User: An aromatic phenylalanine sits on a target loop, right beside a run of glutamates. How does a minibinder engage a site like that? The target is a PHP domain protein from Sutterellaceae, and the binder has 68 residues.

Target: MRIDLHVHSSASDGVFSPAEVVRKAHANGVEVLALTDHDTVSGLKEARKEAEKLGMRFIDGVELSVSWGGRTIHVVSLGPKKFEPYRELSEKLSKQRDLRARTIASKFDAMGIYNTYEQALELAGNGLNLSRRHFALALVQRGTVGTEDEAFEKYLRDEGPAFVKTQWMTLPEAMRFIRETEGVAVVAHPGRYNFAAPLTTIDLLEEFKALGGDAIEVTTGSHFEAENERYTRVALNMGFLASTGSDFHGCKPGRPEPGLQEPLPDYLPTVLDLLKDR

Starting binder: MREEDLEELAERLHIEFTRYKRKRRERGEPPPDPEESLKYLLKVFYGWMDQNFGYEDEDGYDWESLLR

Co-folded model of the target and the binder:
């Protein structure tokens, strides 16, 4: 059985529409798909409609952004049954992103680089989802730097003079949100996190399990093979169900298309065991 | 992009390629030929660059422009 429980669409940061992602998954032989856009459920209706048209099993999903250990981590909610809380979450996150962007602009003002918020907003088009890239593009457009790489190197890189850390909900808050919406919780791509000593990803997973966490991603397009092997053992040792997904955002060299990530080992219990009625 | 980023990339390439060769040997497969080796290294390169500099939620940048 080919499954993909982690894909992105244009509802968040993916290149293709929800329906296009479903069609790509179907063309690759995916039998069970979950659409898991960042912090939104807005793409689910379109994706489900296309999956039903194609006779593909579709599971509703969302990838929640979570602050833990001074870093951003992601917890996927699979099969939520209540969607109204996501409107409030979306409003809160939009406000937080705008506050972050205004703070970035304030840091540029302190350096004598003015009007960066307005310039970044113009480059974002219709969105209020301003990011570091929009500021980098603004700096290139105004000639302050020659390239986006220079903008990040000089100003916007992690810990740079214009960097502002995004504040997300805490892990306990995220787990409560998932339970309130009746989803199944999955820590996404645990091999990608790099915490400052003495914190480790195992510390994260211990807290996640203590909070009632159900599963971890074992094989994912966002792991190298070494991490896939490591988290196979971690899932067994800690008693997690295994999840898997491509983490597809668009067609890129060396990245799997939907369903084409390394398959789960046959002997792992899967998160689908909790999703039979979804 | 900083020199320390490039050193981390070089280390990642080494680790992943060493593992790739070991896994093939454990499966009884011949060592990868030059074409197979380059394809694998490019896969690791693009994956690493995308994870560290890509513009997911537009919060990174167009790192591919450095190759043009």

Model: That residue is target F224, which binder R12 and E16 touch from helix 1, and V44 and W48 from helix 2. All structures and binding effects here are computed, not measured. Each variant is built on and compared with the best design so far, the reference.

User: Binder loop residue E56 rests against target H249, near the like charge of target E63. What does E56→G do?

Model: It is predicted to impair binding, so the starting design remains the reference. The variant cannot be placed reliably on the target, leaving no contacts to explain the loss.

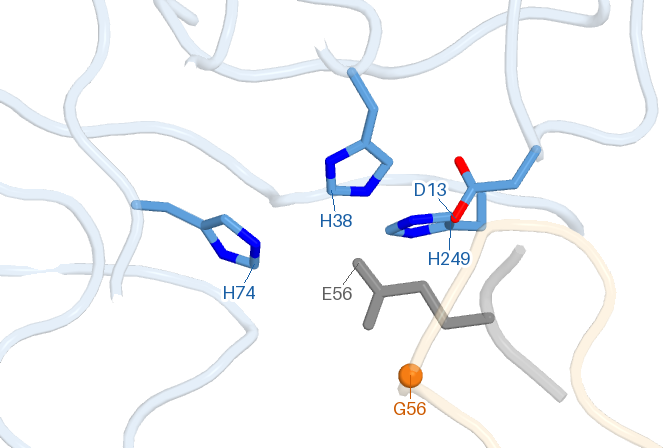
E56→G laid onto the earlier pose near target H38 and H249, with the old side chain gray, the new residue orange and target residues blue. Each close-up shows one of several predicted models, with close polar atoms joined by dashes; the description keeps to bonds found in a majority of the models.

User: In helix 2, Q51 touches target R192 and hydrogen-bonds to the backbone of target S222. What about Q51→R?

Model: This swap is predicted to boost binding greatly and is carried forward. R51 hydrogen-bonds to the target backbone at G191 and S222, lies against R192 and F224, and forms a salt bridge with E227. Arginine's long reach and charged, hydrogen-bonding tip probably let it engage backbone oxygens and an acid together.

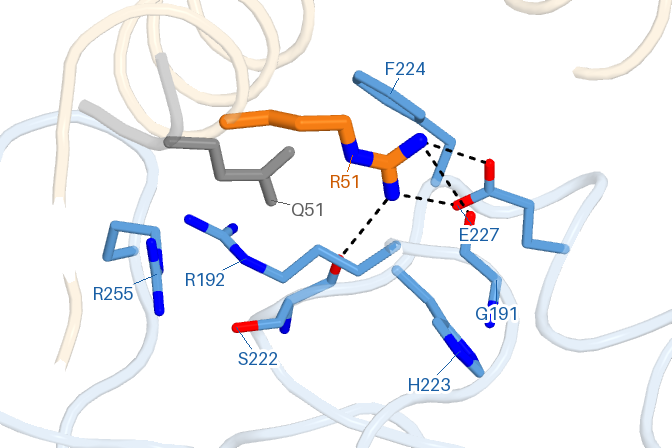
Q51→R with target G191, R192, S222, F224 and E227.

User: One turn away, G47 only grazes target F224. How does G47→L fare?

Model: It gives a better predicted binder, which becomes the reference. L47 nestles against target S222, H223 and F224, likely filling space that glycine leaves empty. Leucine also generally suits a helix better.

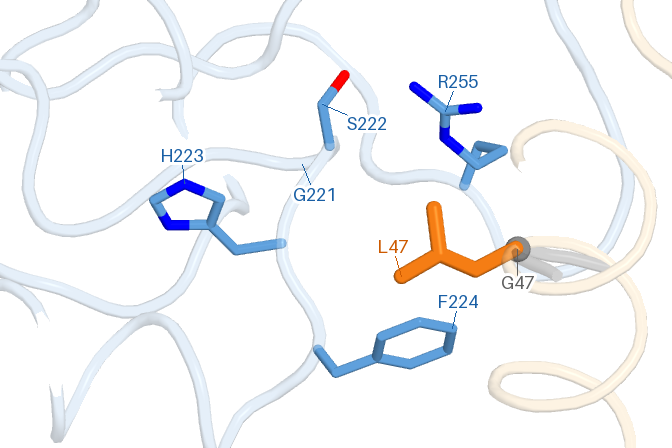
G47→L with target S222, H223 and F224.

User: Suppose D50→N, R51→K, E58→Q and G60→E come together. D50 pairs with target R255, R51 has the network just described, E58 brushes target D13, R97 and W168, and G60 has no stable partner.

Model: The set is predicted to diminish binding sharply and is dropped. The binder shifts, N50 loses the salt bridge, and K51 keeps only target G191 and E227. Q58 has no lasting contact, while E60 pairs with target K252. The losses at 50 and 51 are plausible causes, but neither is isolated.

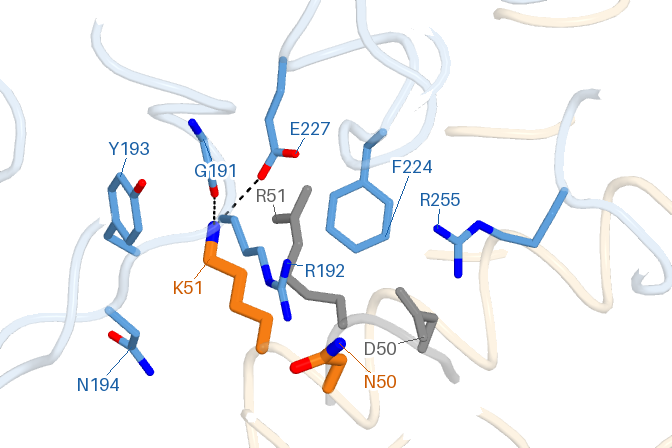
R51→K and D50→N with target G191, R192, E227 and R255.

User: In the reference, loop residue D57 forms salt bridges with target R100 and R132. And D57→S?

Model: Predicted binding is about the same, so D57 stays. S57 merely skims target H38, but binder D59 picks up contacts with both arginines, which may compensate.

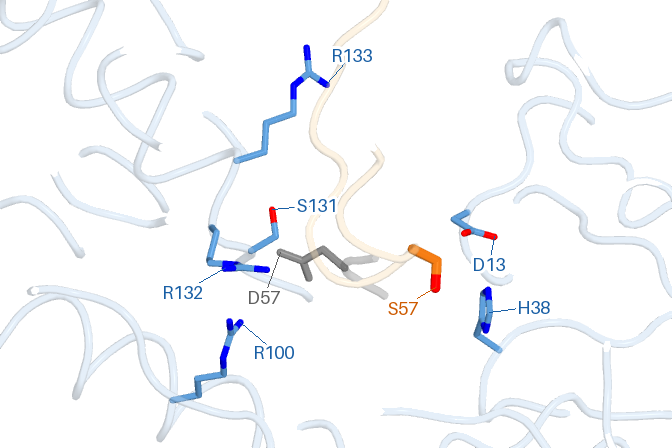
D57→S with target H38, R100 and R132.

User: What of R12→M, R22→G, L47→S and E58→P? R12 touches target F224, R22 pairs with target E229, L47 covers target S222 through F224, and E58 makes only glancing contacts.

Model: That variant is a much poorer predicted binder, and the reference stands. The pose moves, M12, G22 and P58 have no steady partners, and S47 retains only target F224. Reduced packing and a glycine within helix 1 could both contribute.

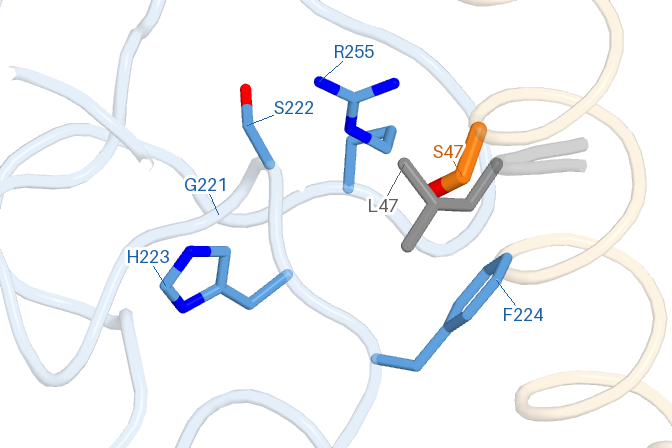
L47→S with target S222, H223 and F224.

User: R19 in helix 1 lies along target E225, A226 and E229, forming a salt bridge with E229. What happens with R19→Y?

Model: It leaves predicted binding essentially unchanged and is not kept. Y19 covers the same residues and hydrogen-bonds to target E229, suggesting that a positive charge is optional here.

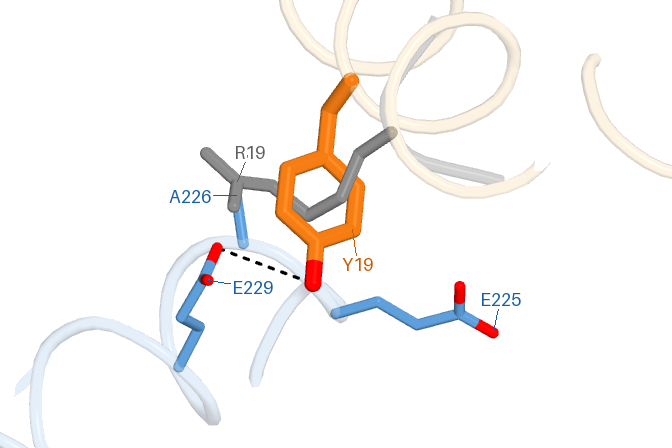
R19→Y with target E225, A226 and E229.

User: Further along that helix, K23 pairs with target E225 and E262. What does K23→E do?

Model: The variant is a comparable predicted binder, so K23 remains. E23 makes no stable contact, but binder R19 and Y40 now engage target E225. These charged contacts seem able to rearrange at little cost.

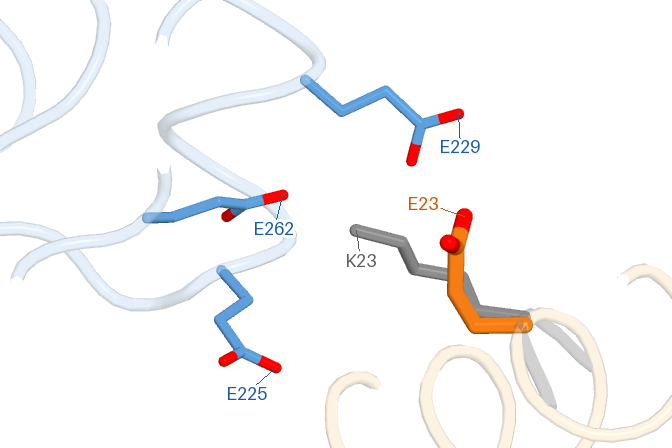
K23→E with target E225, E229 and E262.

User: Consider E16→N, L47→E, R51→K and E58→N. E16 hydrogen-bonds to the target backbone at E225 and A226 and, like L47 and R51, touches target F224. E58 is barely engaged.

Model: Together they are predicted to impair binding severely, and none is kept. No dependable pose emerges, so the new contacts are unknown. Disturbing several neighbors of target F224, including putting a charge in leucine's place, is a possible cause.

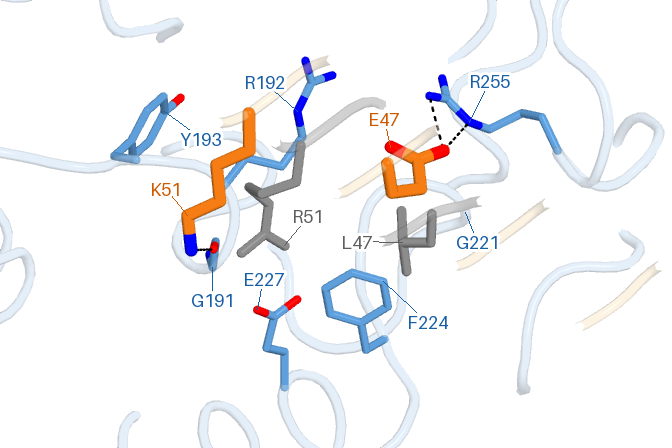
R51→K and L47→E with target G191, R192, F224 and E227.

User: R12 leans on target F224. How about R12→E alone?

Model: This is predicted to diminish binding, so R12 stays. E12 still touches target F224, but binder E16 loses its hydrogen bond to the backbone of target A226. A negative charge may be unwelcome so near target E227.

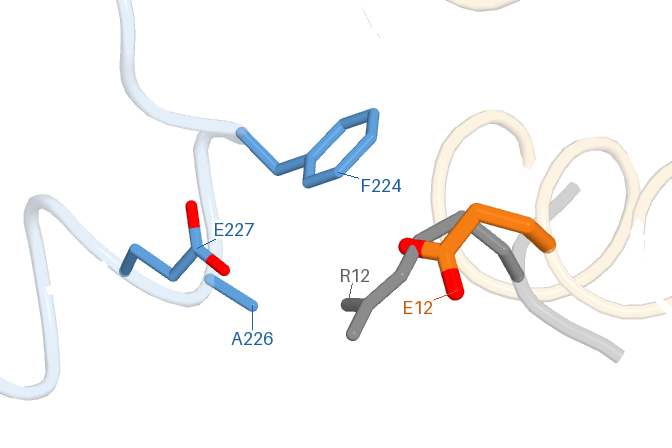
R12→E with target F224, A226 and E227.

User: In the current reference, E56 forms a salt bridge with target R192. What follows from E56→N?

Model: Little change in binding is predicted, and the reference holds. N56 only brushes target R132, while binder D59 gains a salt bridge with target R100. The loop appears to trade one contact for another.

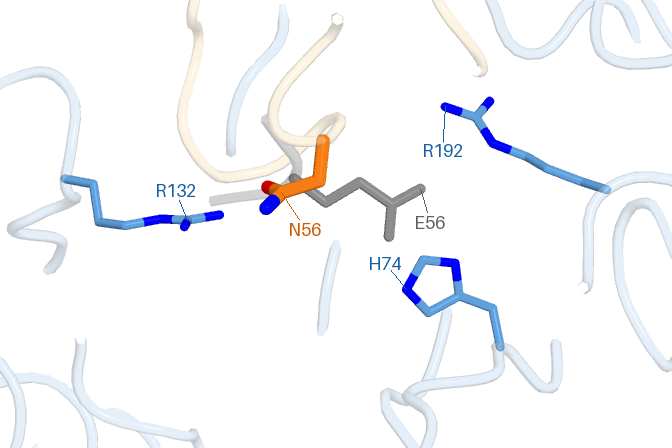
E56→N with target H74, R132 and R192.

User: W48 in helix 2 sits against target F224. And W48→L?

Model: The result is a poorer predicted binder, which is set aside. L48 still reaches target F224, but binder R12 loses that contact and E16 loses its hydrogen bonds to the target backbone. A larger, aromatic side chain may better support the arrangement of both helices around the ring.

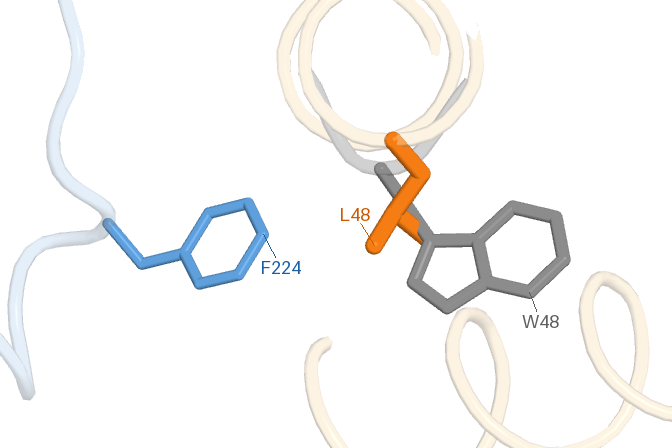
W48→L with target F224.

User: Take R51→A, E56→Y, D57→Y and G60→N. On the target, R51 spans G191, R192, S222, F224 and E227, E56 pairs with R192, and D57 with R100 and R132. G60 has no steady partner.

Model: This combination is predicted to diminish binding greatly and is discarded. The binder repositions, A51 scarcely reaches target R192, neither tyrosine holds a contact, and N60 grazes target R133 and E148. Losing R51's network probably matters, given the earlier single swap there, though the others may contribute.

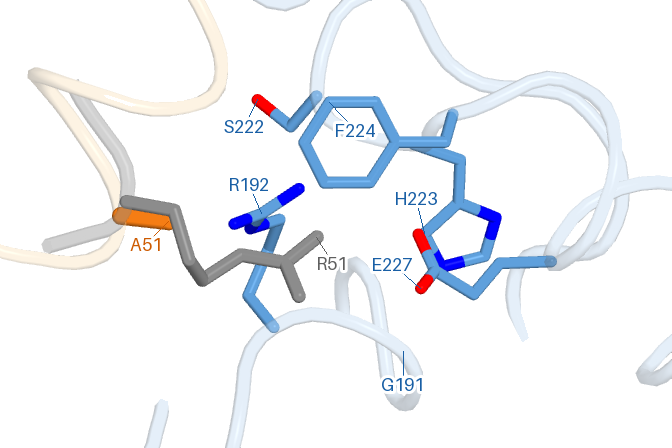
R51→A with target G191, R192, S222, F224 and E227.

User: What about R19→I, E29→L, W48→F and Y55→P? R19 contacts target E225, A226 and E229, and W48 target F224. In the binder's loops, E29 has no stable contact and Y55 lies against target R132, F152 and R157.

Model: The set is predicted to improve binding, and all four swaps enter the reference. I19 rests on target E225 and A226, and F48 on target F224. L29 remains unengaged, and P55 just brushes target R192. Phenylalanine preserves an aromatic ring at 48, but the contacts do not explain the gain, and no single swap can be credited.

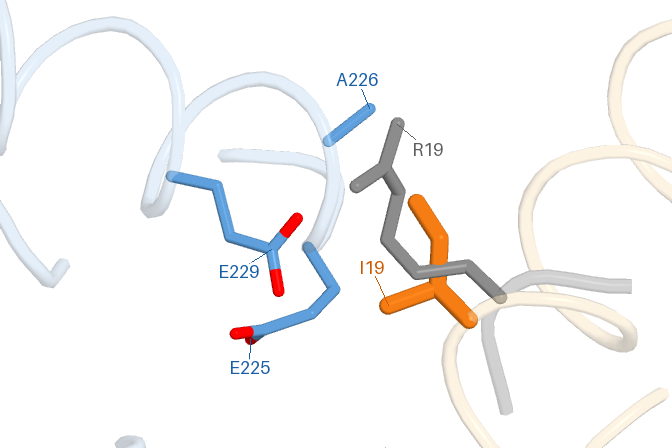
R19→I with target E225, A226 and E229.

User: E56 now sits near the like charge of target D158. What does E56→G do in this setting?

Model: Predicted binding hardly moves, so E56 stays. G56 lightly touches target R192, and binder E58 gains a hydrogen bond to target T72. The same swap is predicted to impair binding in the starting design, so its effect apparently depends on the surrounding sequence.

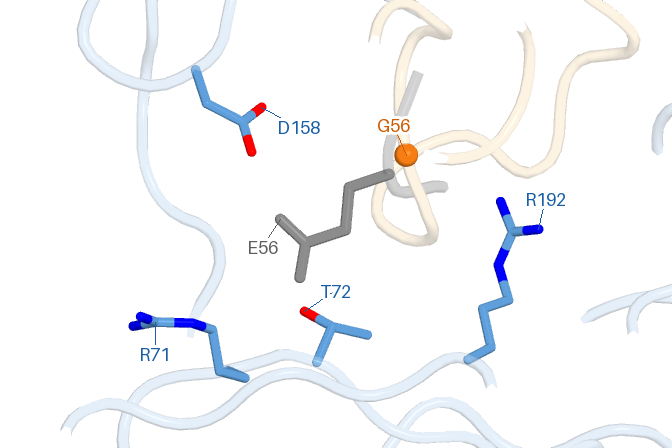
E56→G with target T72, D158 and R192.

User: How do E16→A, K43→R, E58→A and D59→E fare? E16 contacts target F224 through A226, K43 touches target G254, E58 has no lasting partner, and D59 engages target R100 and S131.

Model: They make a far poorer predicted binder and are not adopted. The pose changes, and A16 barely reaches target E225. R43 still touches target G254, A58 stays free, and E59 pairs with target R100 and R132. Losing E16's hydrogen bonds is a reasonable suspect, although that swap is never tested alone.

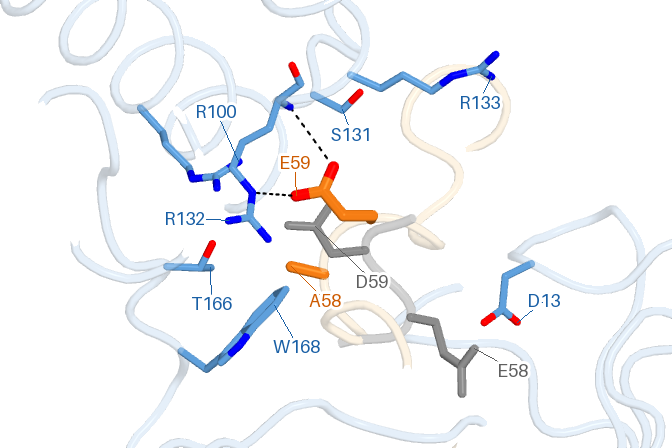
D59→E and E58→A with target R100, S131, R132 and W168.

User: Which design is best overall?

Model: The one carrying R19→I, E29→L, G47→L, W48→F, Q51→R and Y55→P. It is a far better predicted binder than the start, with a confidently modelled interface.

Its sequence: MREEDLEELAERLHIEFTIYKRKRRERGLPPPDPEESLKYLLKVFYLFMDRNFGPEDEDGYDWESLLR

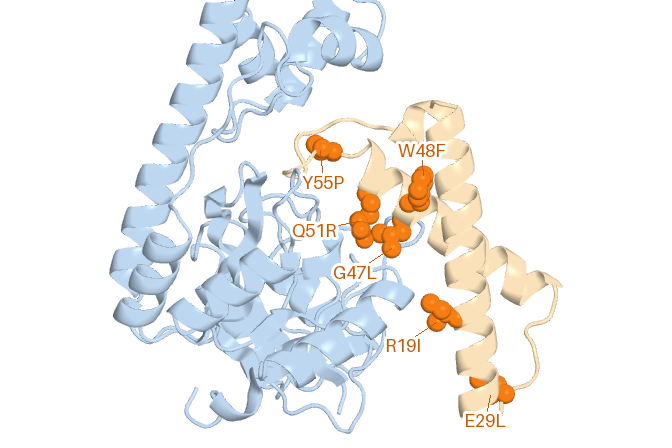
The whole final complex, with the target pale blue, the binder pale orange and side chains that differ from the start as orange spheres.

User: So what does this target want from a binder?

Model: The predictions favor surrounding target F224 with side chains from two helices. The clearest preferences are arginine at binder position 51, reaching the target's backbone and E227, and leucine at 47 for nonpolar packing. An aromatic residue appears to suit 48, and arginine suits 12. E16, which hydrogen-bonds to the target backbone, and D50, which pairs with target K252 and R255, look worth keeping, though that evidence comes from combined swaps.

Binder positions 19, 23 and 57 seem more tolerant, as does 56 in some settings. The predictions disfavor glutamate at 12 and leucine at 48 and, less certainly, small polar or acidic residues at 47 and lysine or alanine at 51.